Engineer: What surface does this 64-residue minibinder cover on its target, protein-glutamate methylesterase?

The target sequence is MSQFHIVAIGTSAGGLKALSELLSGLPSDLPVPILIVQHLDPRHKSLMAEILQRHCKMKVKEGVHEETIQPSTVYIAPPNKHMLVVQGKINLTSTAFVHFTRPSIDLMFESVAADFGDKAIGIILTGTGIDGSMGIKAIKERGGTTIAQDEETSEHSGMPKAAIATGAVDFILPLQDIAQAIITLFRRDQEE

The starting binder is SEREMFEKGLKEHKEFYAKLKEYVEKLKKMRDAGEPELQEEIEYNEDMLAVIMERIEFIEIILA

Folding the sequences together gives this model.
């Protein structure tokens, strides 16, 4: 159980391209669950899981309430729900909007920090606004590892820059290096 | 079928994009007329327009 790691990723504008590149760099058998919040329009099927599956060797699915998260599986937050992890299970809630958004990156990251502590990797990619900045701090405060996409590769740098400005980001990386950073961090932690 | 799913999705995304764009224009007029507090909502919805447009572009490539 303590060997189990989780990757949590937050993004908005430009995120589909960024996620497609990141996920295409991951092996099919990377033994971690990946939780993703992209800001979504609230009223329609997003098709995010279906689109991203075309670029990812791991299984990509929309999160289902009370589902136990599995290794080598990518979970996409559905529209109009906050996606949290509680005791290793997806918890979908319809509580108030955060920063005008549901799903919120902050809420997902805060739940990951609480549930996984120093076994969490939190990642902010391209986007606008400040959602995710409090969540990245929460992950860092619980001993997790934090990554932000660098400005040069970010289509929209506002969200990464807001996260970096908290002082809680461990690694600022170009997009093309983030998949390998995840793999390397997982291997290093397993060796310890 | 998968193609039918993406064709339906494309139509729905384009319709919502047009409605959201019109709504954002309305918010901007209200902000300029004396509601500066709407600026954060405008910025969020402009982010959403960019998100939806990117998704439309991916779906168009899939269907091409």
């Amino acid at each position: 159980m303590s060997q189990f790691h989780i990757v949590a990723i937050g993004t908005s504008a430009g995120g589909l391209k960024a996620l497609s590149e990141l996920l295409s760099g991951l092996p099919s058998d990377l033994p971690v669950p990946i939780l993703i919040v992209q800001h979504l329009d609230p009223r329609h099927k997003s098709l995010m899981a279906e689109i991203l599956q075309r670029h990812c060797k791991m299984k990509v699915k929309e999160g289902v309430h009370e589902e136990t998260i599995q290794p080598s599986t990518v979970y996409i937050a559905p529209p109009n729900k906050h996606m949290l992890v509680v005791q290793g299970k997806i918890n979908l809630t319809s509580t108030a909007f955060v920063h005008f958004t549901r799903p919120s990156i902050d809420l997902m990251f805060e739940s990951v920090a609480a549930d996984f502590g120093d076994k969490a990797i939190g990642i902010i990619l391209t986007g606008t606004g400040i959602d995710g900045s409090m969540g990245i701090k929460a992950i860092k405060e619980r001993g997790g590892t934090t990554i932000a996409q660098d400005e040069e590769t970010s289509e929209h740098s506002g969200m990464p820059k807001a996260a970096i400005a908290t002082g809680a980001v461990d690694f600022i990386l170009p997009l093309q290096d983030i998949a390998q950073a995840i793999i390397t961090l997982f291997r290093r932690d397993q060796e310890e | 079928s998968e193609r039918e799913m993406f064709e339906k999705g494309l139509k729905e995304h384009k319709e919502f994009y047009a409605k959201l764009k019109e709504y954002v224009e309305k918010l901007k007029k209200m902000r300029d007329a004396g509601e500066p507090e709407l600026q954060e909502e405008i910025e969020y919805n402009e982010d959403m327009l960019a998100v939806i447009m990117e998704r439309i572009e991916f779906i168009e490539i899939i269907l091409a």

Analyst: It covers a helical patch carrying target Leu16, Ile51 and Arg54, and neighbouring loops around target Ser12, His39 to Leu47, and Phe100. The binder's second helix makes most of the contacts, helped by its first. All structures and binding effects here, however plausible, are computed rather than measured.

Engineer: With p.Tyr44Phe in the second helix, would you predict a stronger or weaker binder?

Analyst: It is predicted to be much weaker. Binder Tyr44 rests against target Phe100 and Thr101. Phenylalanine keeps the ring and drops the hydroxyl, yet the variant cannot be placed reliably on the target. The known contacts don't explain the loss.

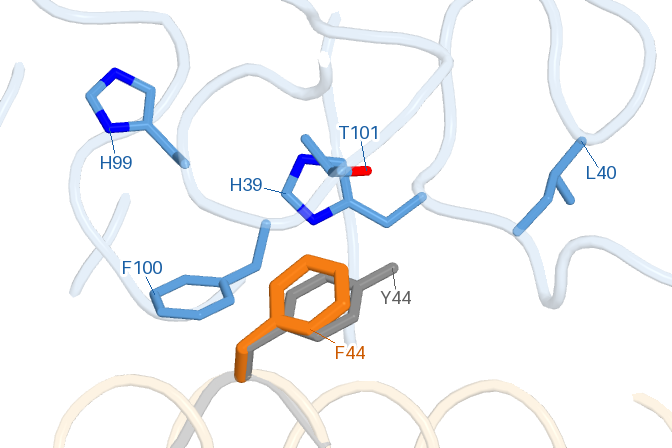
Binder p.Tyr44Phe is overlaid on the earlier pose near target Phe100 and Thr101, with the old side chain gray, the new one orange and target residues blue. In every panel, a dashed line is a polar contact in that particular model; only those that persist from model to model count as bonds in the text.

Engineer: Is the p.Tyr44Val variant predicted to bind worse than the running best?

Analyst: Yes, far worse, with no dependable binding arrangement. Valine may be too short to reach target Phe100 and Thr101, and its branched shape suits helices poorly.

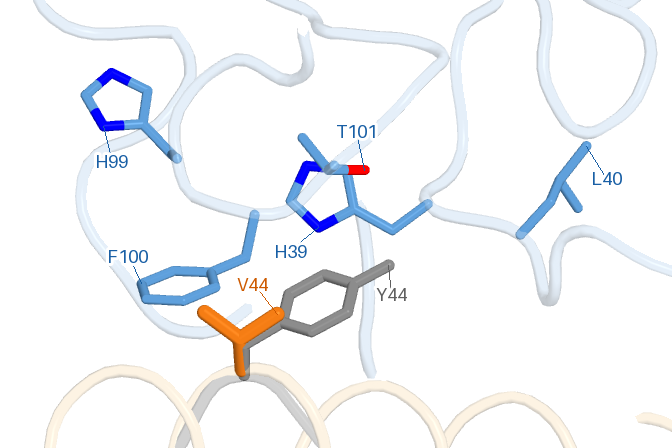
Binder p.Tyr44Val is overlaid on the earlier pose near target Phe100 and Thr101.

Engineer: Would you expect p.Glu41Thr + p.Val51Gln + p.Phe58Ser to bind less well than the running best?

Analyst: Yes, much weaker binding is expected. Originally binder Glu41 touches target Phe100, binder Val51 meets target Ser12, and binder Phe58 covers target Leu16, Lys17 and Ile51. The variant finds no convincing fit. Losing that aromatic cover could be costly, but the mutations can't be judged separately.

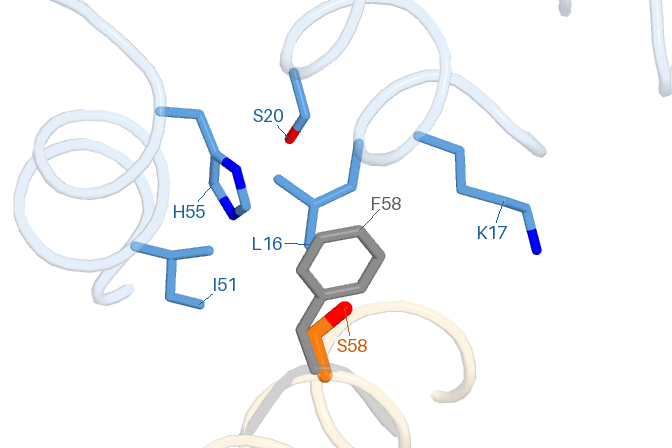
Binder p.Phe58Ser is overlaid on the earlier pose near target Leu16, Lys17 and Ile51.

Engineer: Would p.Met48Lys + p.Glu54Tyr + p.Phe58Trp be preferred over the running best?

Analyst: No, the running best is predicted to bind far better. Binder Met48 lies along target His39, Leu40 and Asp41, while binder Glu54 hydrogen-bonds to the target backbone from Gly14 to Lys17. The variant puts a charge at binder position 48 and more bulk at 54 and 58. Its placement is uncertain, and no single mutation can be blamed.

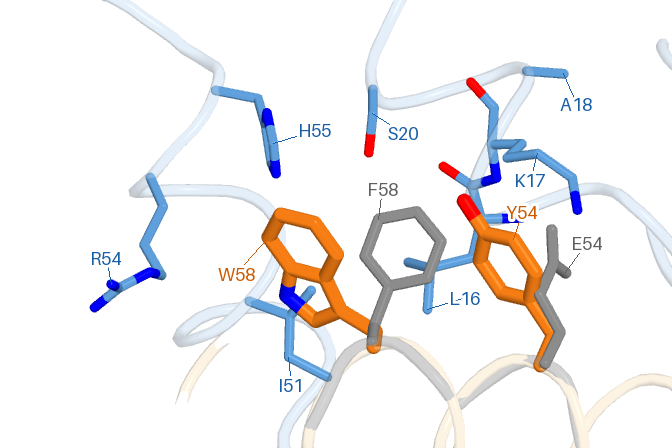
Binder p.Glu54Tyr + p.Phe58Trp is overlaid on the earlier pose near target Leu16, Lys17 and Ile51.

Engineer: Is p.Glu54Leu neutral as far as binding goes?

Analyst: No, it's predicted to be severely detrimental, leaving no trustworthy complex. Binder Glu54 sits where a target helix begins, at Gly15, and exposed backbone amides there suit a carboxylate. Leucine cannot accept their hydrogen bonds, which probably explains the loss.

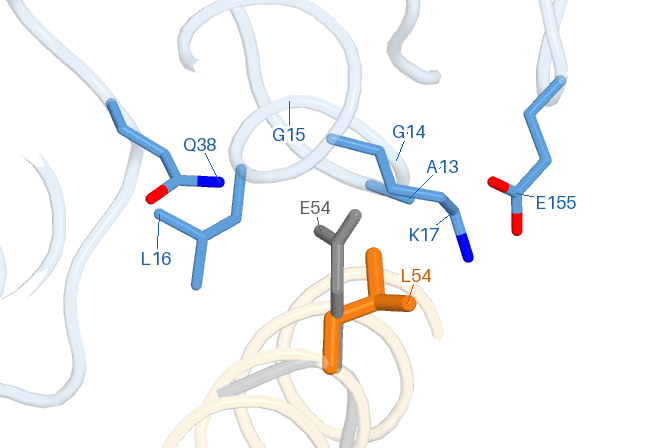
Binder p.Glu54Leu is overlaid on the earlier pose near target Gly14, Gly15, Leu16 and Lys17.

Engineer: Would p.Tyr44Met be expected to give a stronger or weaker binder?

Analyst: Much weaker, by prediction, and the docking is unreliable. A flexible chain may replace the ring poorly against target Phe100, though phenylalanine's result shows that a ring alone is not enough in this background.

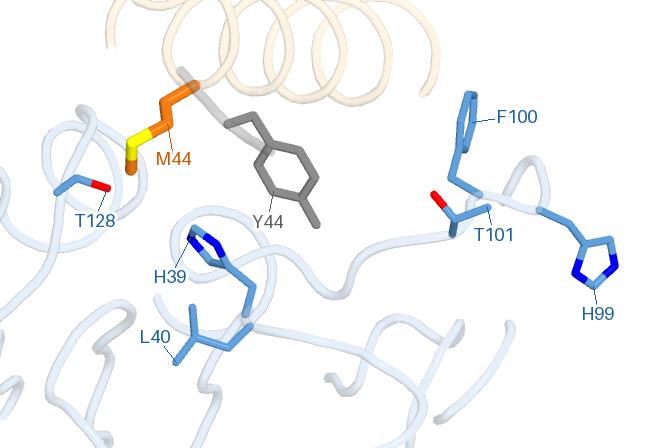
Binder p.Tyr44Met is shown near target His39, Phe100 and Thr101.

Engineer: In the first helix, is p.Phe6Trp worse for binding than the running best?

Analyst: Yes, it is computed to be far worse. Binder Phe6 nestles against target Leu47, Glu50 and Ile51. The larger indole may not fit, but without a credible pose that remains a guess.

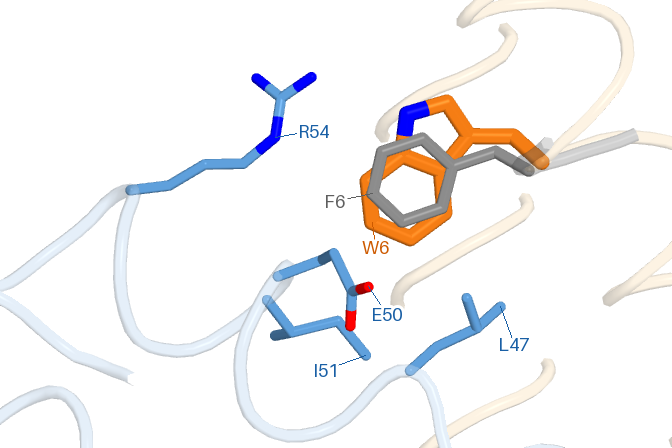
Binder p.Phe6Trp is shown near target Leu47, Glu50 and Ile51.

Engineer: Is p.Asp47Leu expected to bind less well than the running best?

Analyst: Yes, it is predicted to bind far less well. Binder Asp47, in the second helix, hydrogen-bonds to target Ser12, His39, Thr128 and the Ala13 backbone. Leucine touches much the same patch without those bonds, probably leaving polar groups unsatisfied. Contacts gained elsewhere, such as binder Phe58 with target Ser20, don't compensate.

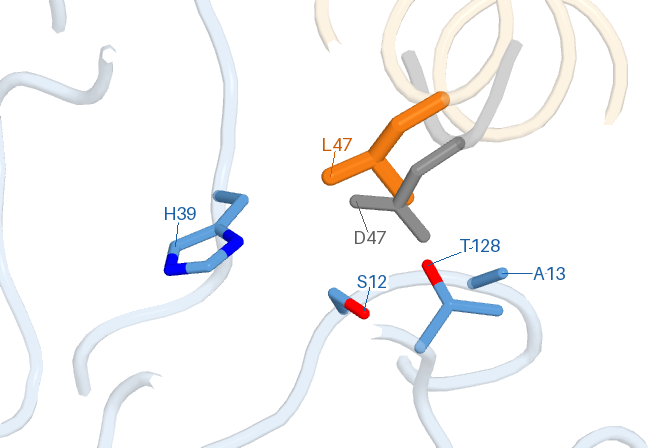
Binder p.Asp47Leu is shown near target Ser12, Ala13, His39 and Thr128.

Engineer: Would p.Glu41Phe be preferred for engaging the target?

Analyst: No, the running best, still the starting design, is predicted to bind far better. Either side chain touches target Phe100, but the binder shifts and its Arg55 loses a salt bridge to target Asp41. Whether that accounts for so large a drop is unclear.

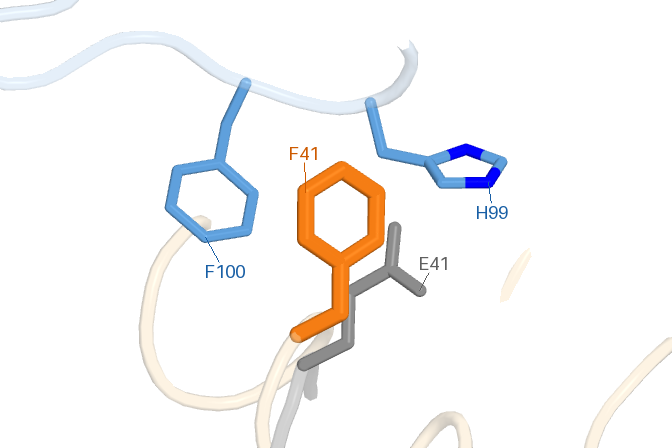
Binder p.Glu41Phe is shown near target His99 and Phe100.

Engineer: Is p.Phe16Tyr a neutral change?

Analyst: No, it's predicted to be beneficial, and becomes the running best. Binder Phe16, in the first helix, leans on target Asp41 and His44. Tyrosine lies against target Asp41 and Pro42 and hydrogen-bonds to the Asp41 backbone, so its hydroxyl seems to suit this polar loop. Binder His13 also gains contacts with target His44 and Ser46. The improvement comes despite some losses, including that same salt bridge from binder Arg55.

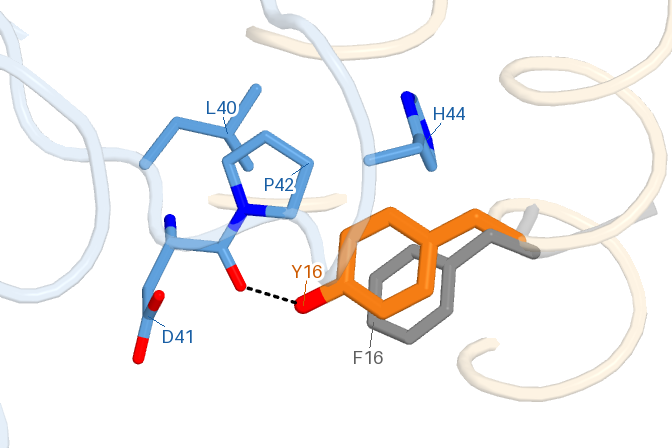
Binder p.Phe16Tyr is shown near target Asp41, Pro42 and His44.

Engineer: If p.Glu12Tyr were added, would you call the result stronger or weaker?

Analyst: Much weaker in predicted binding. Binder Glu12 sits against target His44, whereas tyrosine only grazes target Asp41, Arg43 and His44. Next door, binder His13 loses its hold on target Ser46, suggesting that the bulky ring disturbs the fit along this loop.

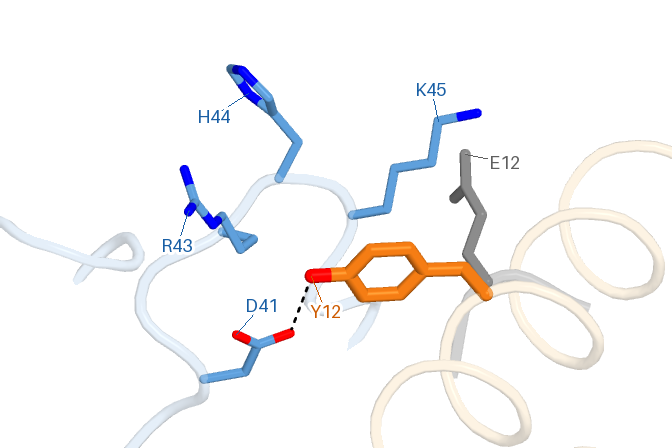
Binder p.Glu12Tyr is shown near target Asp41, Arg43 and His44.

Engineer: Is p.Glu2Phe + p.Tyr16Phe + p.Glu40Arg worse at binding than the running best?

Analyst: Yes, far worse as modelled, with no well-defined pose. It removes binder Glu2's salt bridge to target Arg54, takes away binder Tyr16's hydroxyl, and reverses the charge of binder Glu40 beside target Phe100. Any of these could contribute.

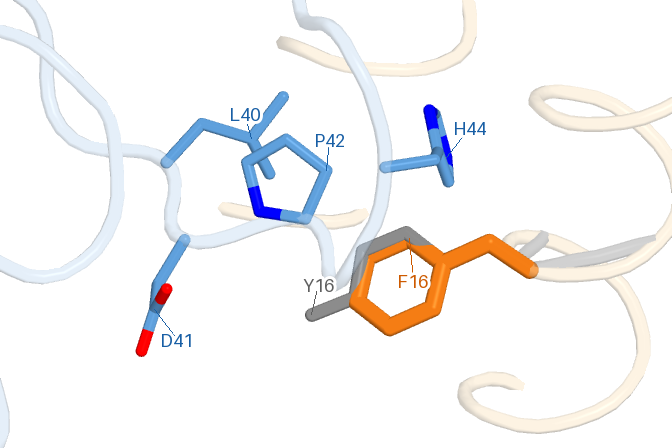
Binder p.Tyr16Phe is overlaid on the earlier pose near target Asp41, Pro42 and His44.

Engineer: Would you expect p.Arg55Glu to bind less well?

Analyst: No, better binding is expected, and it joins p.Phe16Tyr in the running best. Binder Arg55, in the second helix, hydrogen-bonds to target Gln38 and the Ser46 backbone. Glutamate instead bonds to the target's Ser46 side chain and Leu47 backbone, while touching its Leu16 and Ile51. A hydroxyl and a backbone amide are good donors to a carboxylate, which plausibly explains the gain. Binder Tyr16 also picks up a hydrogen bond to target Arg43.

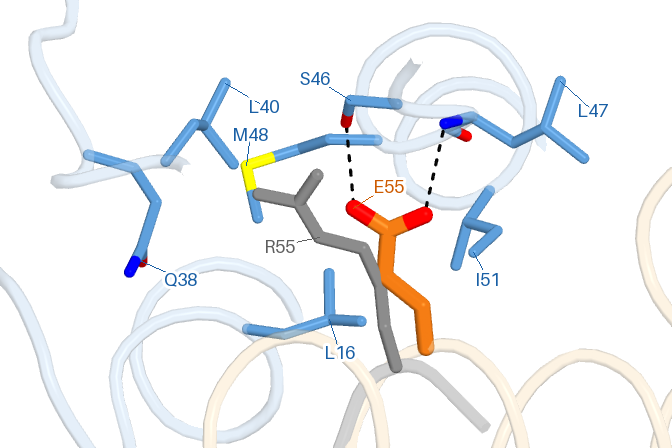
Binder p.Arg55Glu is shown near target Gln38, Ser46, Leu47 and Ile51.

Engineer: Would p.Ile59Leu be preferred over the running best?

Analyst: No, neither is predicted to bind better, so isoleucine stays. Binder Ile59, late in the second helix, touches target Ile51. Leucine offers similar nonpolar bulk and also reaches target Leu47, without evident benefit.

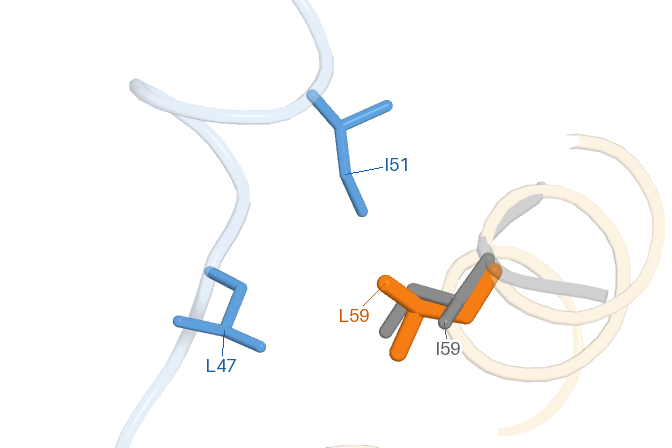
Binder p.Ile59Leu is shown near target Leu47 and Ile51.

Engineer: Is p.Tyr44Phe + p.Asp47Glu + p.Ala50Leu neutral for binding?

Analyst: No, it's predicted to help, and all three enter the running best. Binder Tyr44 by now touches only target Phe100, while phenylalanine also meets target Pro42 and Thr101. The longer acid at binder position 47 trades a hydrogen bond to target Thr128 for bonds to target Ser12 and His39. Binder Leu50 reaches target Ala13, where alanine has no lasting contact.

No one mutation can take the credit. Since p.Tyr44Phe alone fares so badly in the starting design, its effect apparently depends on the surrounding sequence.

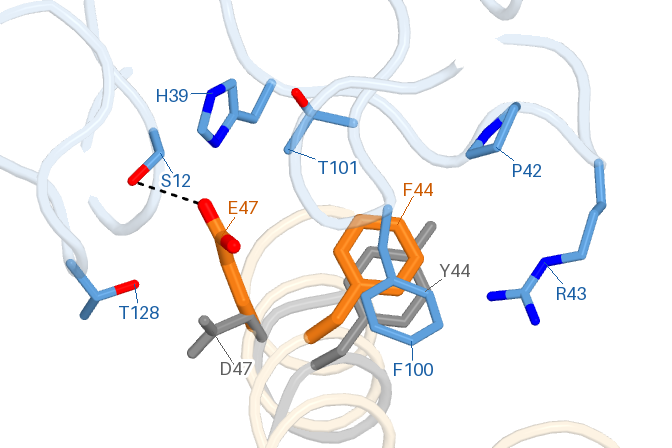
Binder p.Tyr44Phe + p.Asp47Glu is shown near target Ser12, His39, Pro42 and Phe100.

Engineer: Would p.Met5Leu make the binder stronger or weaker?

Analyst: Neither; predicted binding is comparable, and methionine stays. From the first helix, both side chains lie against target Leu47 and Glu50, so either nonpolar shape seems adequate.

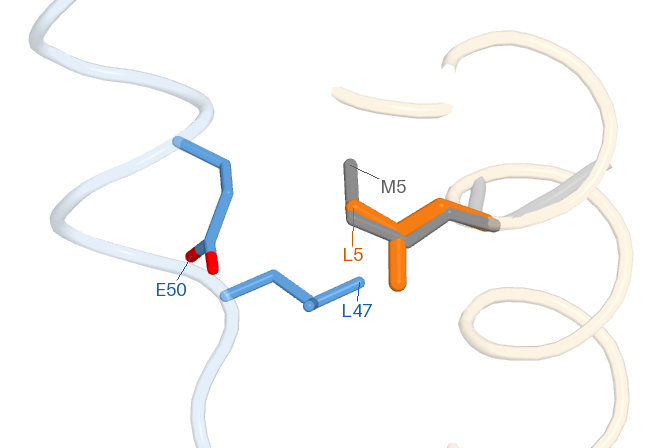
Binder p.Met5Leu is shown near target Leu47 and Glu50.

Engineer: Is the p.Glu40Ala variant worse than the running best?

Analyst: No, it is predicted to be about equivalent, and isn't carried forward. Binder Glu40 hydrogen-bonds to target His99 and contacts target Phe100, which alanine merely brushes. Those interactions appear to add little, perhaps because water competes for the polar groups.

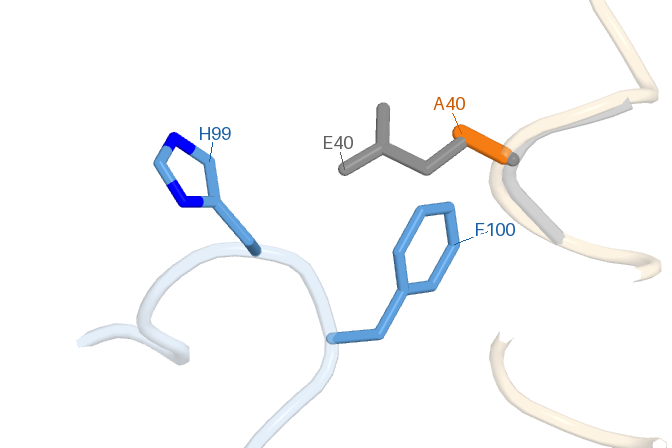
Binder p.Glu40Ala is shown near target His99 and Phe100.

Engineer: Would p.Glu54Val be expected to bind less well?

Analyst: Yes, its predicted binding is weaker, so glutamate stays. Valine touches target Leu16 and Lys17 but gives up the backbone hydrogen bonds from target Gly14 to Lys17. As with leucine here, losing them seems to outweigh any relief from removing a negative charge near target Glu155.

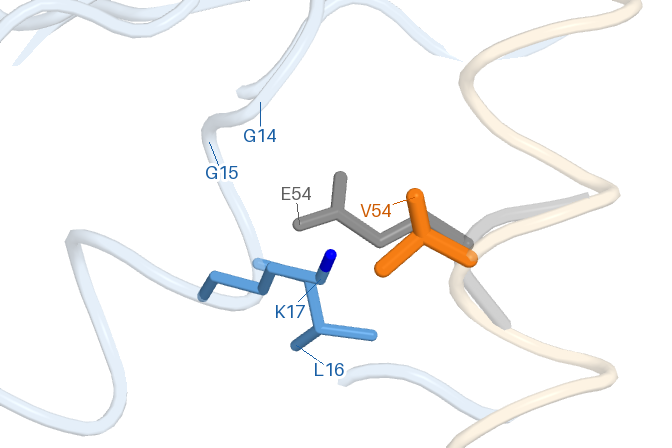
Binder p.Glu54Val is shown near target Gly14, Gly15, Leu16 and Lys17.

Engineer: Which design comes out best overall?

Analyst: The one carrying p.Phe16Tyr + p.Tyr44Phe + p.Asp47Glu + p.Ala50Leu + p.Arg55Glu. It is predicted to bind far better than the start, with a confidently modelled interface.

Its sequence is SEREMFEKGLKEHKEYYAKLKEYVEKLKKMRDAGEPELQEEIEFNEEMLLVIMEEIEFIEIILA

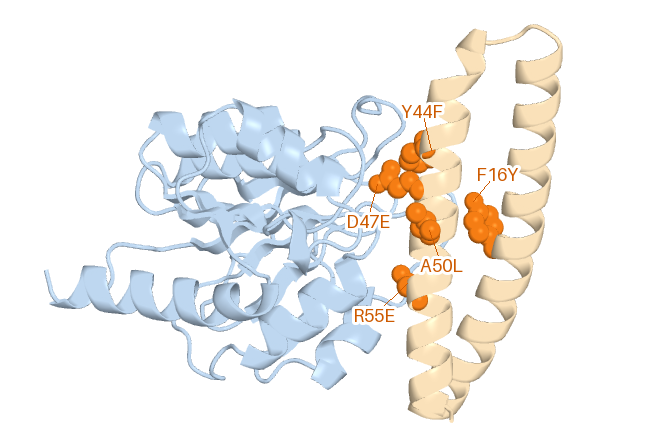
The whole final complex shows the target in pale blue and the binder in pale orange, with side chains that differ from the start as orange spheres.

Engineer: So what does this target want from a binder?

Analyst: The predictions favor acids that meet the target's hydrogen-bond donors: binder Glu54 at the backbone of target Gly14 to Lys17, binder Glu55 at target Ser46 and Leu47, and an acid at binder position 47 facing target Ser12 and His39. They also favor binder Tyr16, whose hydroxyl can bond to the loop around target Asp41.

Nonpolar contacts flank these bonds. The favored design keeps binder Phe6 and Phe58 on the helical patch, an aromatic ring at binder position 44 against target Phe100, and binder Leu50 beside target Ala13, although the evidence for binder Phe58, Leu50 and Phe44 as useful choices comes only from combined mutations. Binder positions 5 and 59 tolerate leucine, and 40 tolerates alanine.

The predictions argue against nonpolar replacements for the acids at binder positions 47 and 54, tryptophan at 6, tyrosine at 12, phenylalanine at 41, and swapping the starting design's Tyr44 on its own.